The starting design was a minibinder of 86 residues, modelled against the copper binding protein CusF from Fulvimarina manganoxydans.

The target sequence: MTRRFTGRRAVLLALALLVGGAGSSSAQTRDASAAASIAVSPRDDGLTLIGKAHALTNAEGQARMIVTKTGLSGRVSTTQGGEFALAAGESADVATVGLSTSPGDRLTVDLTLTSGERVLSTSRLTIDE

The starting binder: SPPKLKHEITFPGESSAEAALIAYLEALKQGGEVEMDFSNVSLENLKKLLKEHEELYEKTKDPIKKEAIKKIIEYLKKEIEEREKQ

Backbone model:
């Protein structure tokens, strides 16, 4: 007797492929498109914040993640990011920040993906400890 | 008490329905409140996005994705209604 669970999560990459242009796949590279997301993982003394890019087309660009922590001891700000080059349907971690937190801290995380001067996506996460 | 999370997703004027859906679903995975800000999108593009999401809704079988698309449609309709009342 073999038991398997079957995940019902549809593959997001398949949805991106359904939107592909009807004329030419090469025409898609000029109109780069990507979605930003921010993941939060616990750590012993705080949080790990992971900025992610999800390419809908072939996309090259820059990621910038700004983390601001405000608490009783004041304000701390840090910036991380870098260049990314992704094929349509790929996802990648584009910034990682680990920091200590205390009760009462408020964190604001801003992730922006750009290609040249064009903003592809922006996401903000606010965390109240 | 556990940390409170609030996601605010801001869409550029040239956003696509698929980008909005992915951003919304990824935010839901983290938990907390999710808000979408379409204030930078023109009324013309809001109506285009609404039509695209309505088409995605009809084509989508996964109930989690279908509910997400429904929520995005509600946000778009509210923004369009607010713009048309000015």
């Amino acid at each position: 007797m073999t038991r398997r669970f079957t995940g019902r999560r549809a593959v997001l990459l398949a949805l991106a492929l359904l939107v592909g242009g009807a004329g030419s796949s090469s025409a898609q590279t000029r109109d780069a498109s990507a979605a930003a997301s921010i993941a939060v993982s616990p750590r012993d003394d705080g949080l790990t914040l992971i900025g992610k890019a999800h390419a809908l087309t072939n996309a090259e660009g820059q990621a910038r993640m700004i983390v601001t922590k405000t608490g009783l001891s004041g304000r701390v700000s840090t910036t991380q990011g870098g260049e990314f080059a992704l094929a349509a349907g790929e996802s990648a971690d584009v910034a990682t920040v680990g920091l200590s937190t205390s009760p009462g801290d408020r964190l604001t995380v801003d992730l922006t993906l750009t290609s040249g001067e064009r903003v592809l996506s922006t996401s903000r996460l606010t965390i109240d400890e | 008490s556990p940390p409170k999370l609030k996601h605010e997703i801001t869409f550029p004027g040239e956003s696509s329905a698929e980008a909005a859906l992915i951003a919304y679903l990824e935010a839901l995975k983290q938990g907390g409140e999710v808000e979408m800000d379409f204030s930078n999108v023109s009324l013309e593009n809001l109506k285009k996005l609404l039509k695209e999401h309505e088409e995605l809704y009809e084509k989508t079988k996964d109930p989690i994705k279908k509910e997400a698309i429904k929520k995005i449609i509600e946000y778009l309709k509210k923004e369009i209604e607010e713009r048309e009342k000015q």

The binder's first strand lay alongside a target strand, with Lys4, Lys6, Glu8 and Thr10 making backbone hydrogen bonds to the target's Asp128, Thr126, Arg124 and Thr122. Between them, binder Leu5 rested against target Leu125 and Ile127. The binder's first helix formed a second contact surface, where Glu18, Ile22, Glu26 and Gln30 covered a patch that included target Ala35, Ser37, Ala39, His54 and Leu56.

Every structure and every effect on binding that follows came from computation, not from experiment. Each design was compared with the parent sequence, meaning the best one found up to that point.

## Design 1: L5K, E8K and A17E

Together, L5K, E8K and A17E appeared highly detrimental to predicted binding. On the binder's strand, Lys5 lost leucine's contacts with target Leu125 and Ile127, and Lys8 lost the backbone bond to target Arg124. Helix position 17 stayed out of contact, while the binder as a whole shifted. A lost hydrophobic contact and a new positive charge near arginine were both plausible causes.

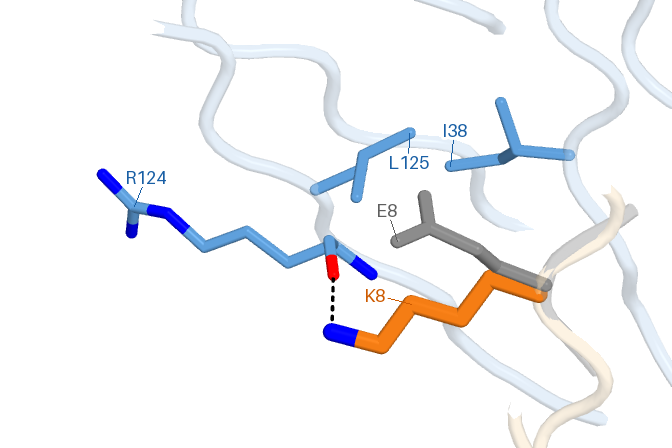
E8K near target Ile38, Arg124 and Leu125, with the old binder laid onto the new pose, the old side chain gray, the new one orange and target residues blue. Only one of the repeated predictions is pictured each time, with dashes for its possible hydrogen bonds; the text counts only contacts that most of the models share.

## Design 2: I9L

I9L against the parent sequence was a predicted tie. Both side chains only grazed target Thr122 and Ser123. Although the pose moved, this strand position seemed to accept either hydrophobic shape.

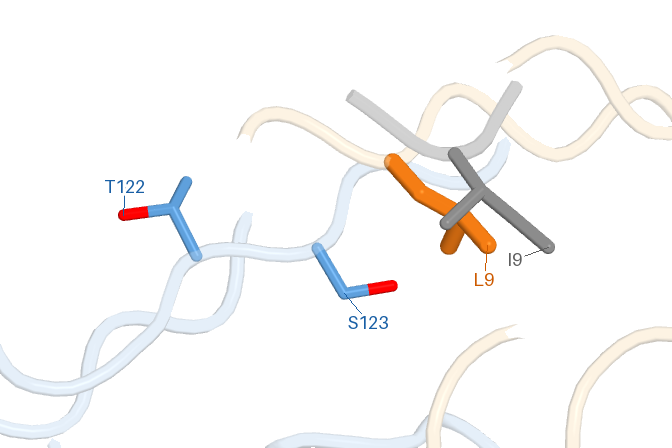
I9L beside target Thr122 and Ser123.

## Design 3: E26D

The E26D variant was dropped, as it was predicted to bind far worse. In the binder's first helix, Glu26 had leaned against target Ser37 and His54. The shorter aspartate hydrogen-bonded to both and added a salt bridge to target Lys52. But the pose shifted, and binder Ile22 left target Ala35 and Leu56. The new polar bonds may have come at the cost of hydrophobic packing.

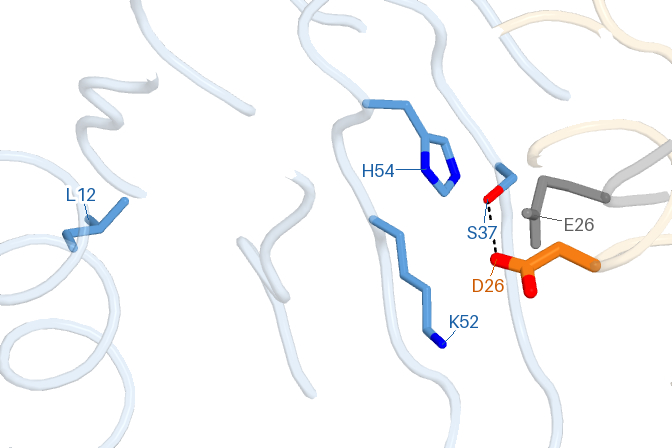
E26D with target Ser37, Lys52 and His54.

## Design 4: E26S

The predicted consequence of E26S was greatly weakened binding. Serine hardly reached target Ser37 and His54, and the binder moved again. It was probably too short to fill glutamate's place.

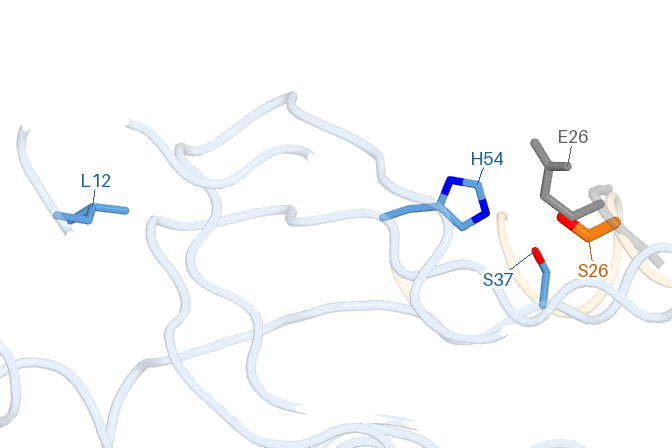
E26S with target Ser37 and His54.

## Design 5: L5F, A23M and Q30F

L5F, A23M and Q30F together appeared very harmful to modelled binding. On the strand, Phe5 kept target Ile127 but exchanged Leu125 for Val40. On the helix, Met23 reached target Ala35 and Ser121, while Phe30 touched Ala39 and Val40 but could not make glutamine's hydrogen bond to the Val40 backbone. Binder Pro3 also left target Glu129. More hydrophobic bulk was not enough, though no single mutation could be blamed.

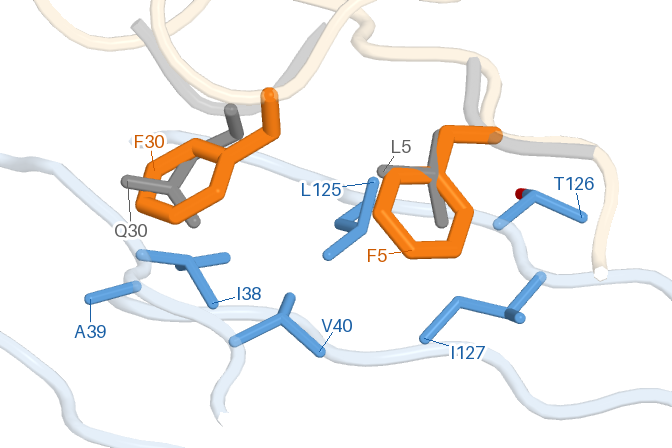
L5F and Q30F near target Ala39, Val40, Leu125 and Ile127.

## Design 6: I9R

Between I9R and the parent sequence, the predicted advantage went heavily to the parent. Isoleucine had only brushed the target, yet with arginine the binder could not be placed reliably. Since leucine had been tolerated, this strand position may need a hydrophobic side chain, perhaps to support the binder's own fold.

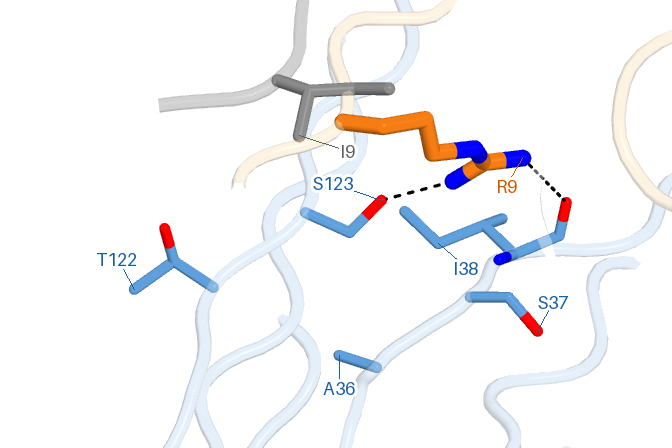
I9R near target Ile38, Thr122 and Ser123.

## Design 7: T10L, E18L and I22Y

The variant with T10L, E18L and I22Y was set aside, with much poorer predicted binding. Leu10 kept the strand's backbone bond and added contacts with target Thr122 and Arg124. On the helix, Leu18 lost glutamate's contact with target Val19 and only skimmed Leu56, while Tyr22 kept Ala35 and Leu56 but lost His54. Binder Pro3 left target Glu129 too. These losses may have outweighed the gain on the strand.

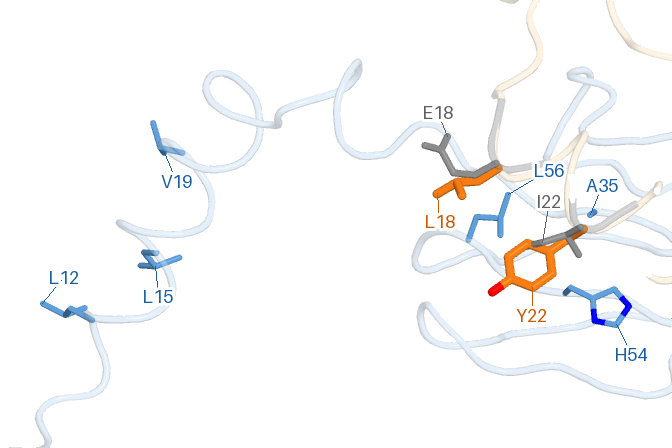
I22Y and E18L near target Val19, Ala35, His54 and Leu56.

## Design 8: L5M

The computed consequence of L5M was preserved binding. Methionine held on to target Ile127 but not Leu125. Elsewhere, binder Glu14 gained a salt bridge to target Arg118, and binder Glu8 lost its packing against target Arg124. A flexible hydrophobic side chain seemed an adequate substitute, but without a gain the parent sequence stayed.

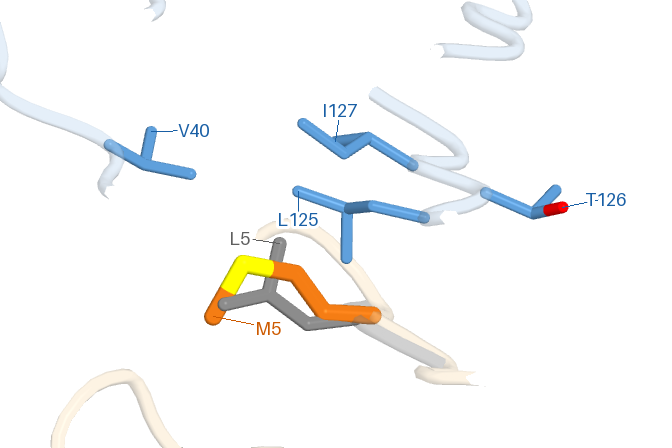
L5M beside target Leu125 and Ile127.

## Design 9: E26L

E26L appeared strongly detrimental to predicted binding. Leucine still lay against target Ser37 and His54, and the only contact lost was between binder Pro3 and target Glu129, so contacts explained little. Taken with aspartate and serine, the result suggested that this helix position needed glutamate's reach and polarity together.

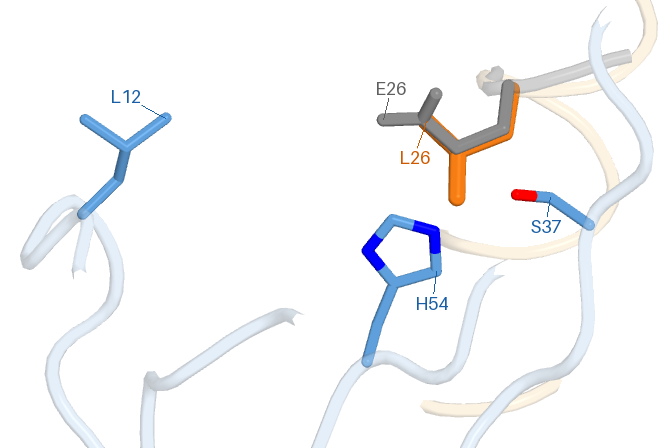
E26L with target Ser37 and His54.

## Design 10: L5K, P12E and A17E

With L5K, P12E and A17E set against the parent sequence, the prediction favored the parent by a wide margin. No dependable pose emerged. The mutations put charges at a hydrophobic strand contact, in a loop near target Val119 and Leu120, and at a helix position outside the interface. L5K and A17E had also appeared together in the first design, so their effects remained entangled.

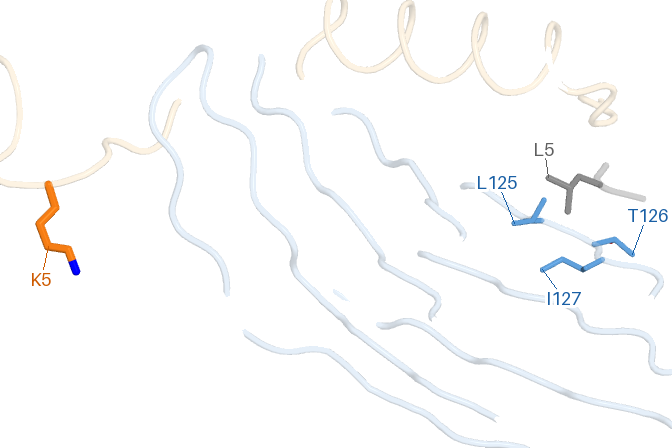
L5K near target Leu125, Thr126 and Ile127, with the variant laid onto the earlier design's pose.

## Design 11: A19L

The A19L variant was a keeper, predicted to bind the target better. In the first helix, alanine had made only glancing contact with target Ser33, Ala35 and Leu56. Leucine settled against Ala34, Ala35 and Leu56, apparently filling hydrophobic space that a methyl group had left open. This became the parent sequence.

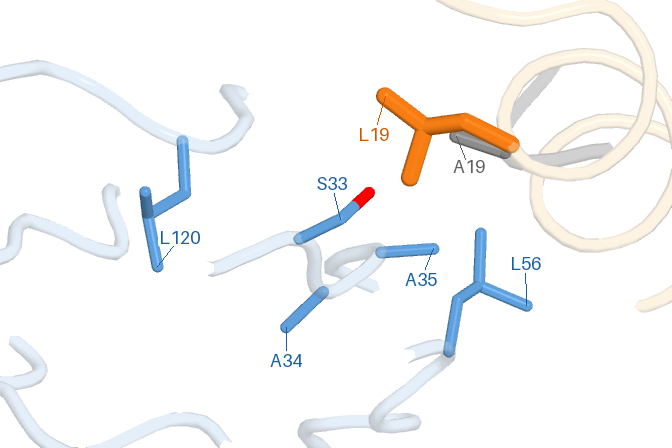
A19L among target Ala34, Ala35 and Leu56.

## Design 12: E14G, S15V and K48E

The predicted consequence of E14G, S15V and K48E was strengthened binding. In the loop before the first helix, Glu14 had just grazed target Arg118, whereas Gly14 made a backbone hydrogen bond with target Ala32. Val15 came lightly against target Asp31 and Ala32, which serine had not done. Position 48, in the second helix, stayed off the target.

As the pose shifted, binder Phe11 gained target Ala35 and Ser121, and binder Pro12 gained Val119, although binder Glu26 lost Ser37. Glycine's flexibility may have let the loop settle closer, but no mutation was tested alone. All three joined A19L in the parent sequence.

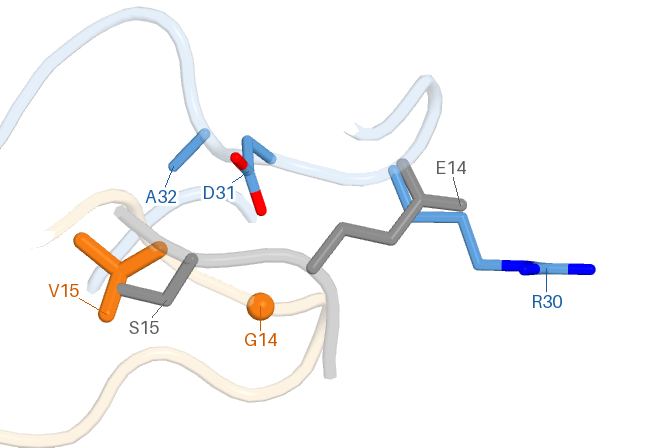
E14G and S15V near target Arg30, Asp31 and Ala32, with the old binder laid onto the new pose.

## Design 13: V15R

V15R appeared severely detrimental to modelled binding. Where valine had brushed target Asp31 and Ala32, arginine reached from the loop to hydrogen-bond with the backbone of target Val119 and Leu120. That brought its positive charge close to target Arg118. Repulsion probably contributed, as may the loss of binder Phe11's contact with target Ala35 and binder Pro3's with target Glu129.

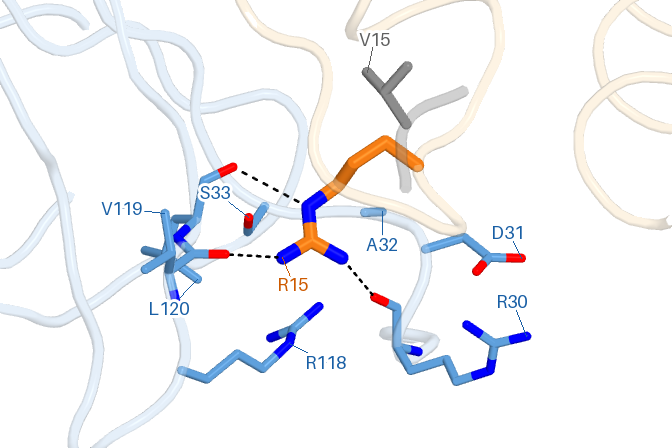
V15R near target Asp31, Arg118, Val119 and Leu120.

## Design 14: L19I

L19I against the parent sequence gave a large predicted advantage to the parent. Isoleucine met the same target residues as leucine now did: Ala32, Ala34, Ala35 and Leu56. However, the pose shifted, and binder Phe11 lost target Ala35 and Ser121. Branching next to the backbone may have suited this helix position poorly, so shape seemed to matter as well as hydrophobicity.

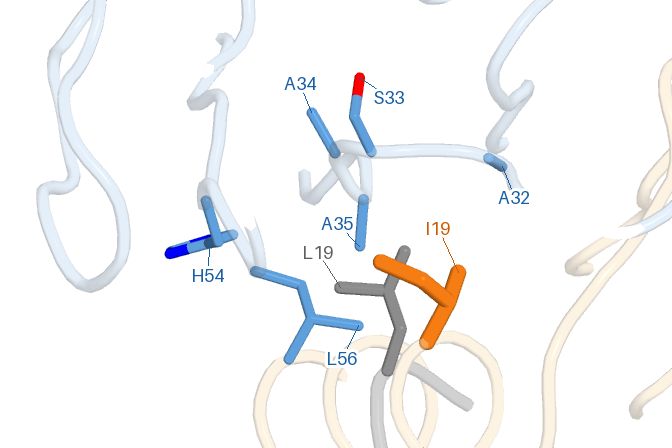
L19I among target Ala32, Ala34, Ala35 and Leu56.

## Design 15: K6R, E18Y and E26R

The variant carrying K6R, E18Y and E26R was discarded, since its predicted binding was far weaker. Arg6 kept the strand's backbone bond to target Thr126. On the helix, Arg26 still met target His54, but Tyr18 largely withdrew from Leu56. The binder shifted, and its Pro3 and Phe11 lost their contacts. The charge reversal at position 26 was a suspect, given that site's sensitivity, but was not isolated.

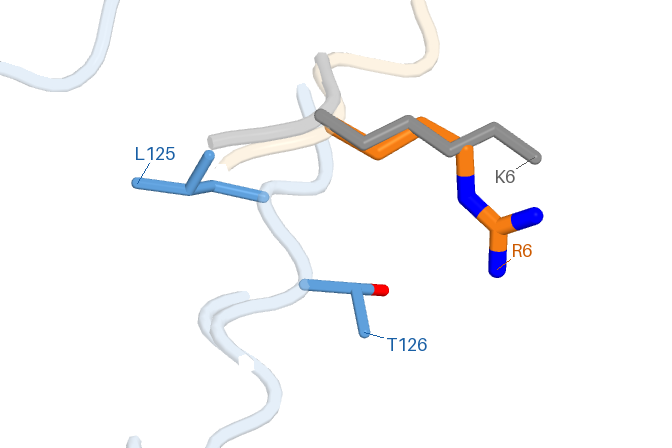
K6R beside target Leu125 and Thr126, with the old binder laid onto the new pose.

## Design 16: S16R, Q30F and K65W

The computed consequence of S16R, Q30F and K65W was sharply weakened binding, with no trustworthy pose. In the parent sequence, the loop's Ser16 had lightly touched target Asp31 and Leu56, and Lys65 in the third helix had made no lasting contact. Q30F again removed the amide that bonded to target Val40, but the cause could not be narrowed down.

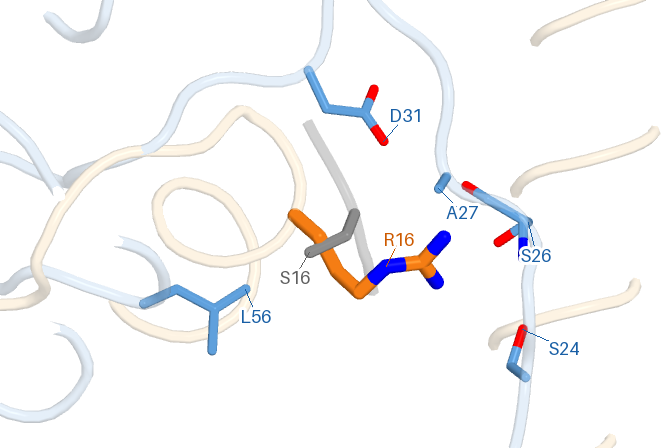
S16R near target Asp31 and Leu56, with the variant laid onto the earlier design's pose.

## Design 17: K59E

K59E appeared inconsequential for predicted binding. Neither side chain at this position in the second helix engaged the target, which probably explained why reversing the charge mattered so little. The parent sequence was retained.

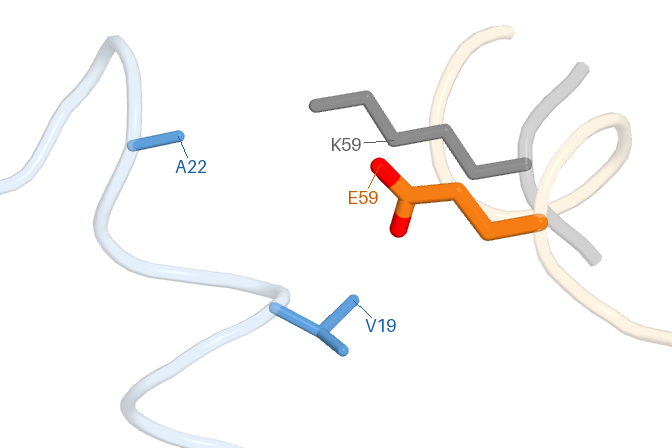
K59E with target Val19 and Ala22.

## Design 18: L5A, I9G and G13R

Comparing L5A, I9G and G13R with the parent sequence, the prediction was overwhelmingly for the parent. The variant's placement was uncertain. Two hydrophobic strand residues had been cut back, including the one against target Leu125 and Ile127, and an arginine had entered the loop near target Arg30 and Arg118. Lost packing, a floppier strand or charge repulsion could each have contributed.

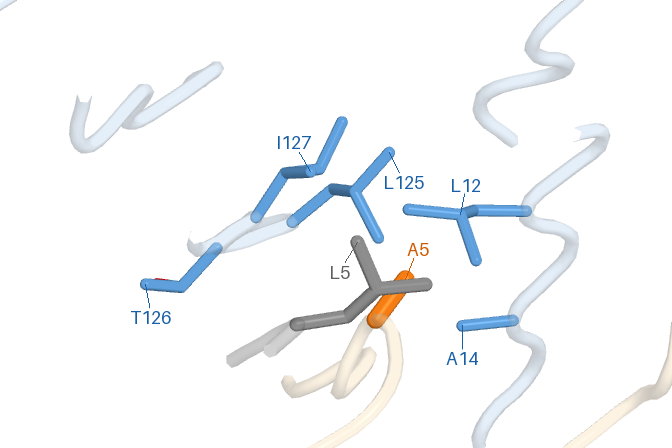
L5A near target Leu125, Thr126 and Ile127.

## Design 19: H7R

The H7R variant brought no predicted gain or loss. Like histidine, arginine lay against target Leu125 from the binder's strand, and it added a hydrogen bond to the backbone of target Ile38. That bond brought no evident benefit, and the mutation was not carried forward.

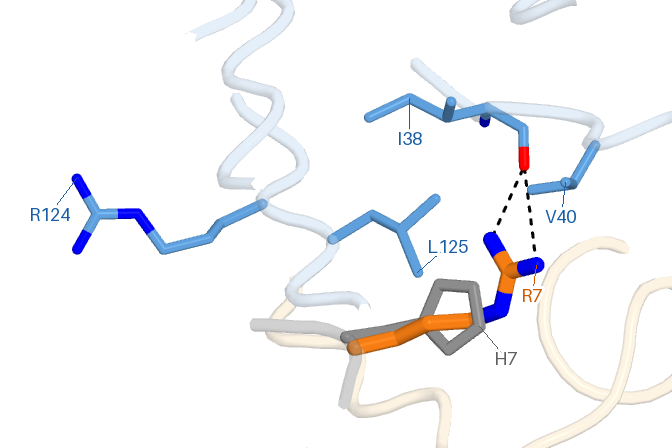
H7R with target Ile38 and Leu125.

## What the predictions favored

The best sequence came from design 12 and carried E14G, S15V, A19L and K48E. It was predicted to bind far better than the starting design, with a confidently modelled interface.

The final binder: SPPKLKHEITFPGGVSAELALIAYLEALKQGGEVEMDFSNVSLENLKELLKEHEELYEKTKDPIKKEAIKKIIEYLKKEIEEREKQ

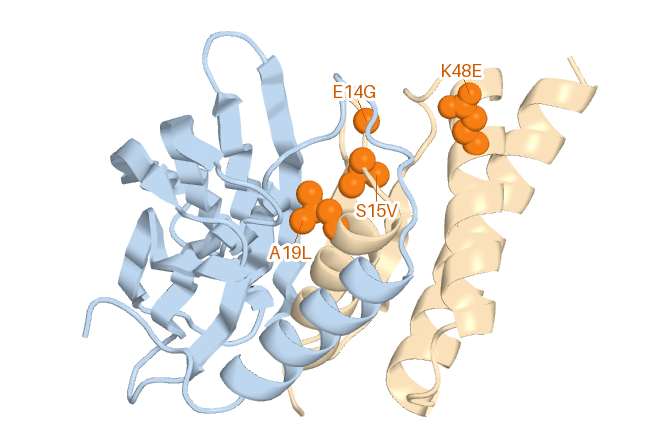
The whole final complex, with the target pale blue, the binder pale orange and the side chains that differ from the start as orange spheres.

The predictions favored a binder strand paired, backbone to backbone, with target residues 122 to 128. On that strand, leucine or methionine suited position 5, facing target Ile127. Histidine or arginine suited position 7, against target Leu125, and isoleucine or leucine suited position 9.

On the helix, they favored leucine at position 19, against the target's alanines and Leu56, and glutamate at position 26, beside target His54. Binder Glu18, Ile22 and Gln30 completed that face, though none was mutated alone. In the connecting loop, they favored Gly14 with Val15, an arrangement in which binder Phe11 and Pro12 also met the target.

The substitutions to avoid were arginine at binder positions 9 and 15, isoleucine at 19, and aspartate, serine or leucine at 26. In these models, extra hydrogen bonds or bulk were not enough, and the target seemed to want side chains that filled open space while leaving the strand, loop and helix seated together.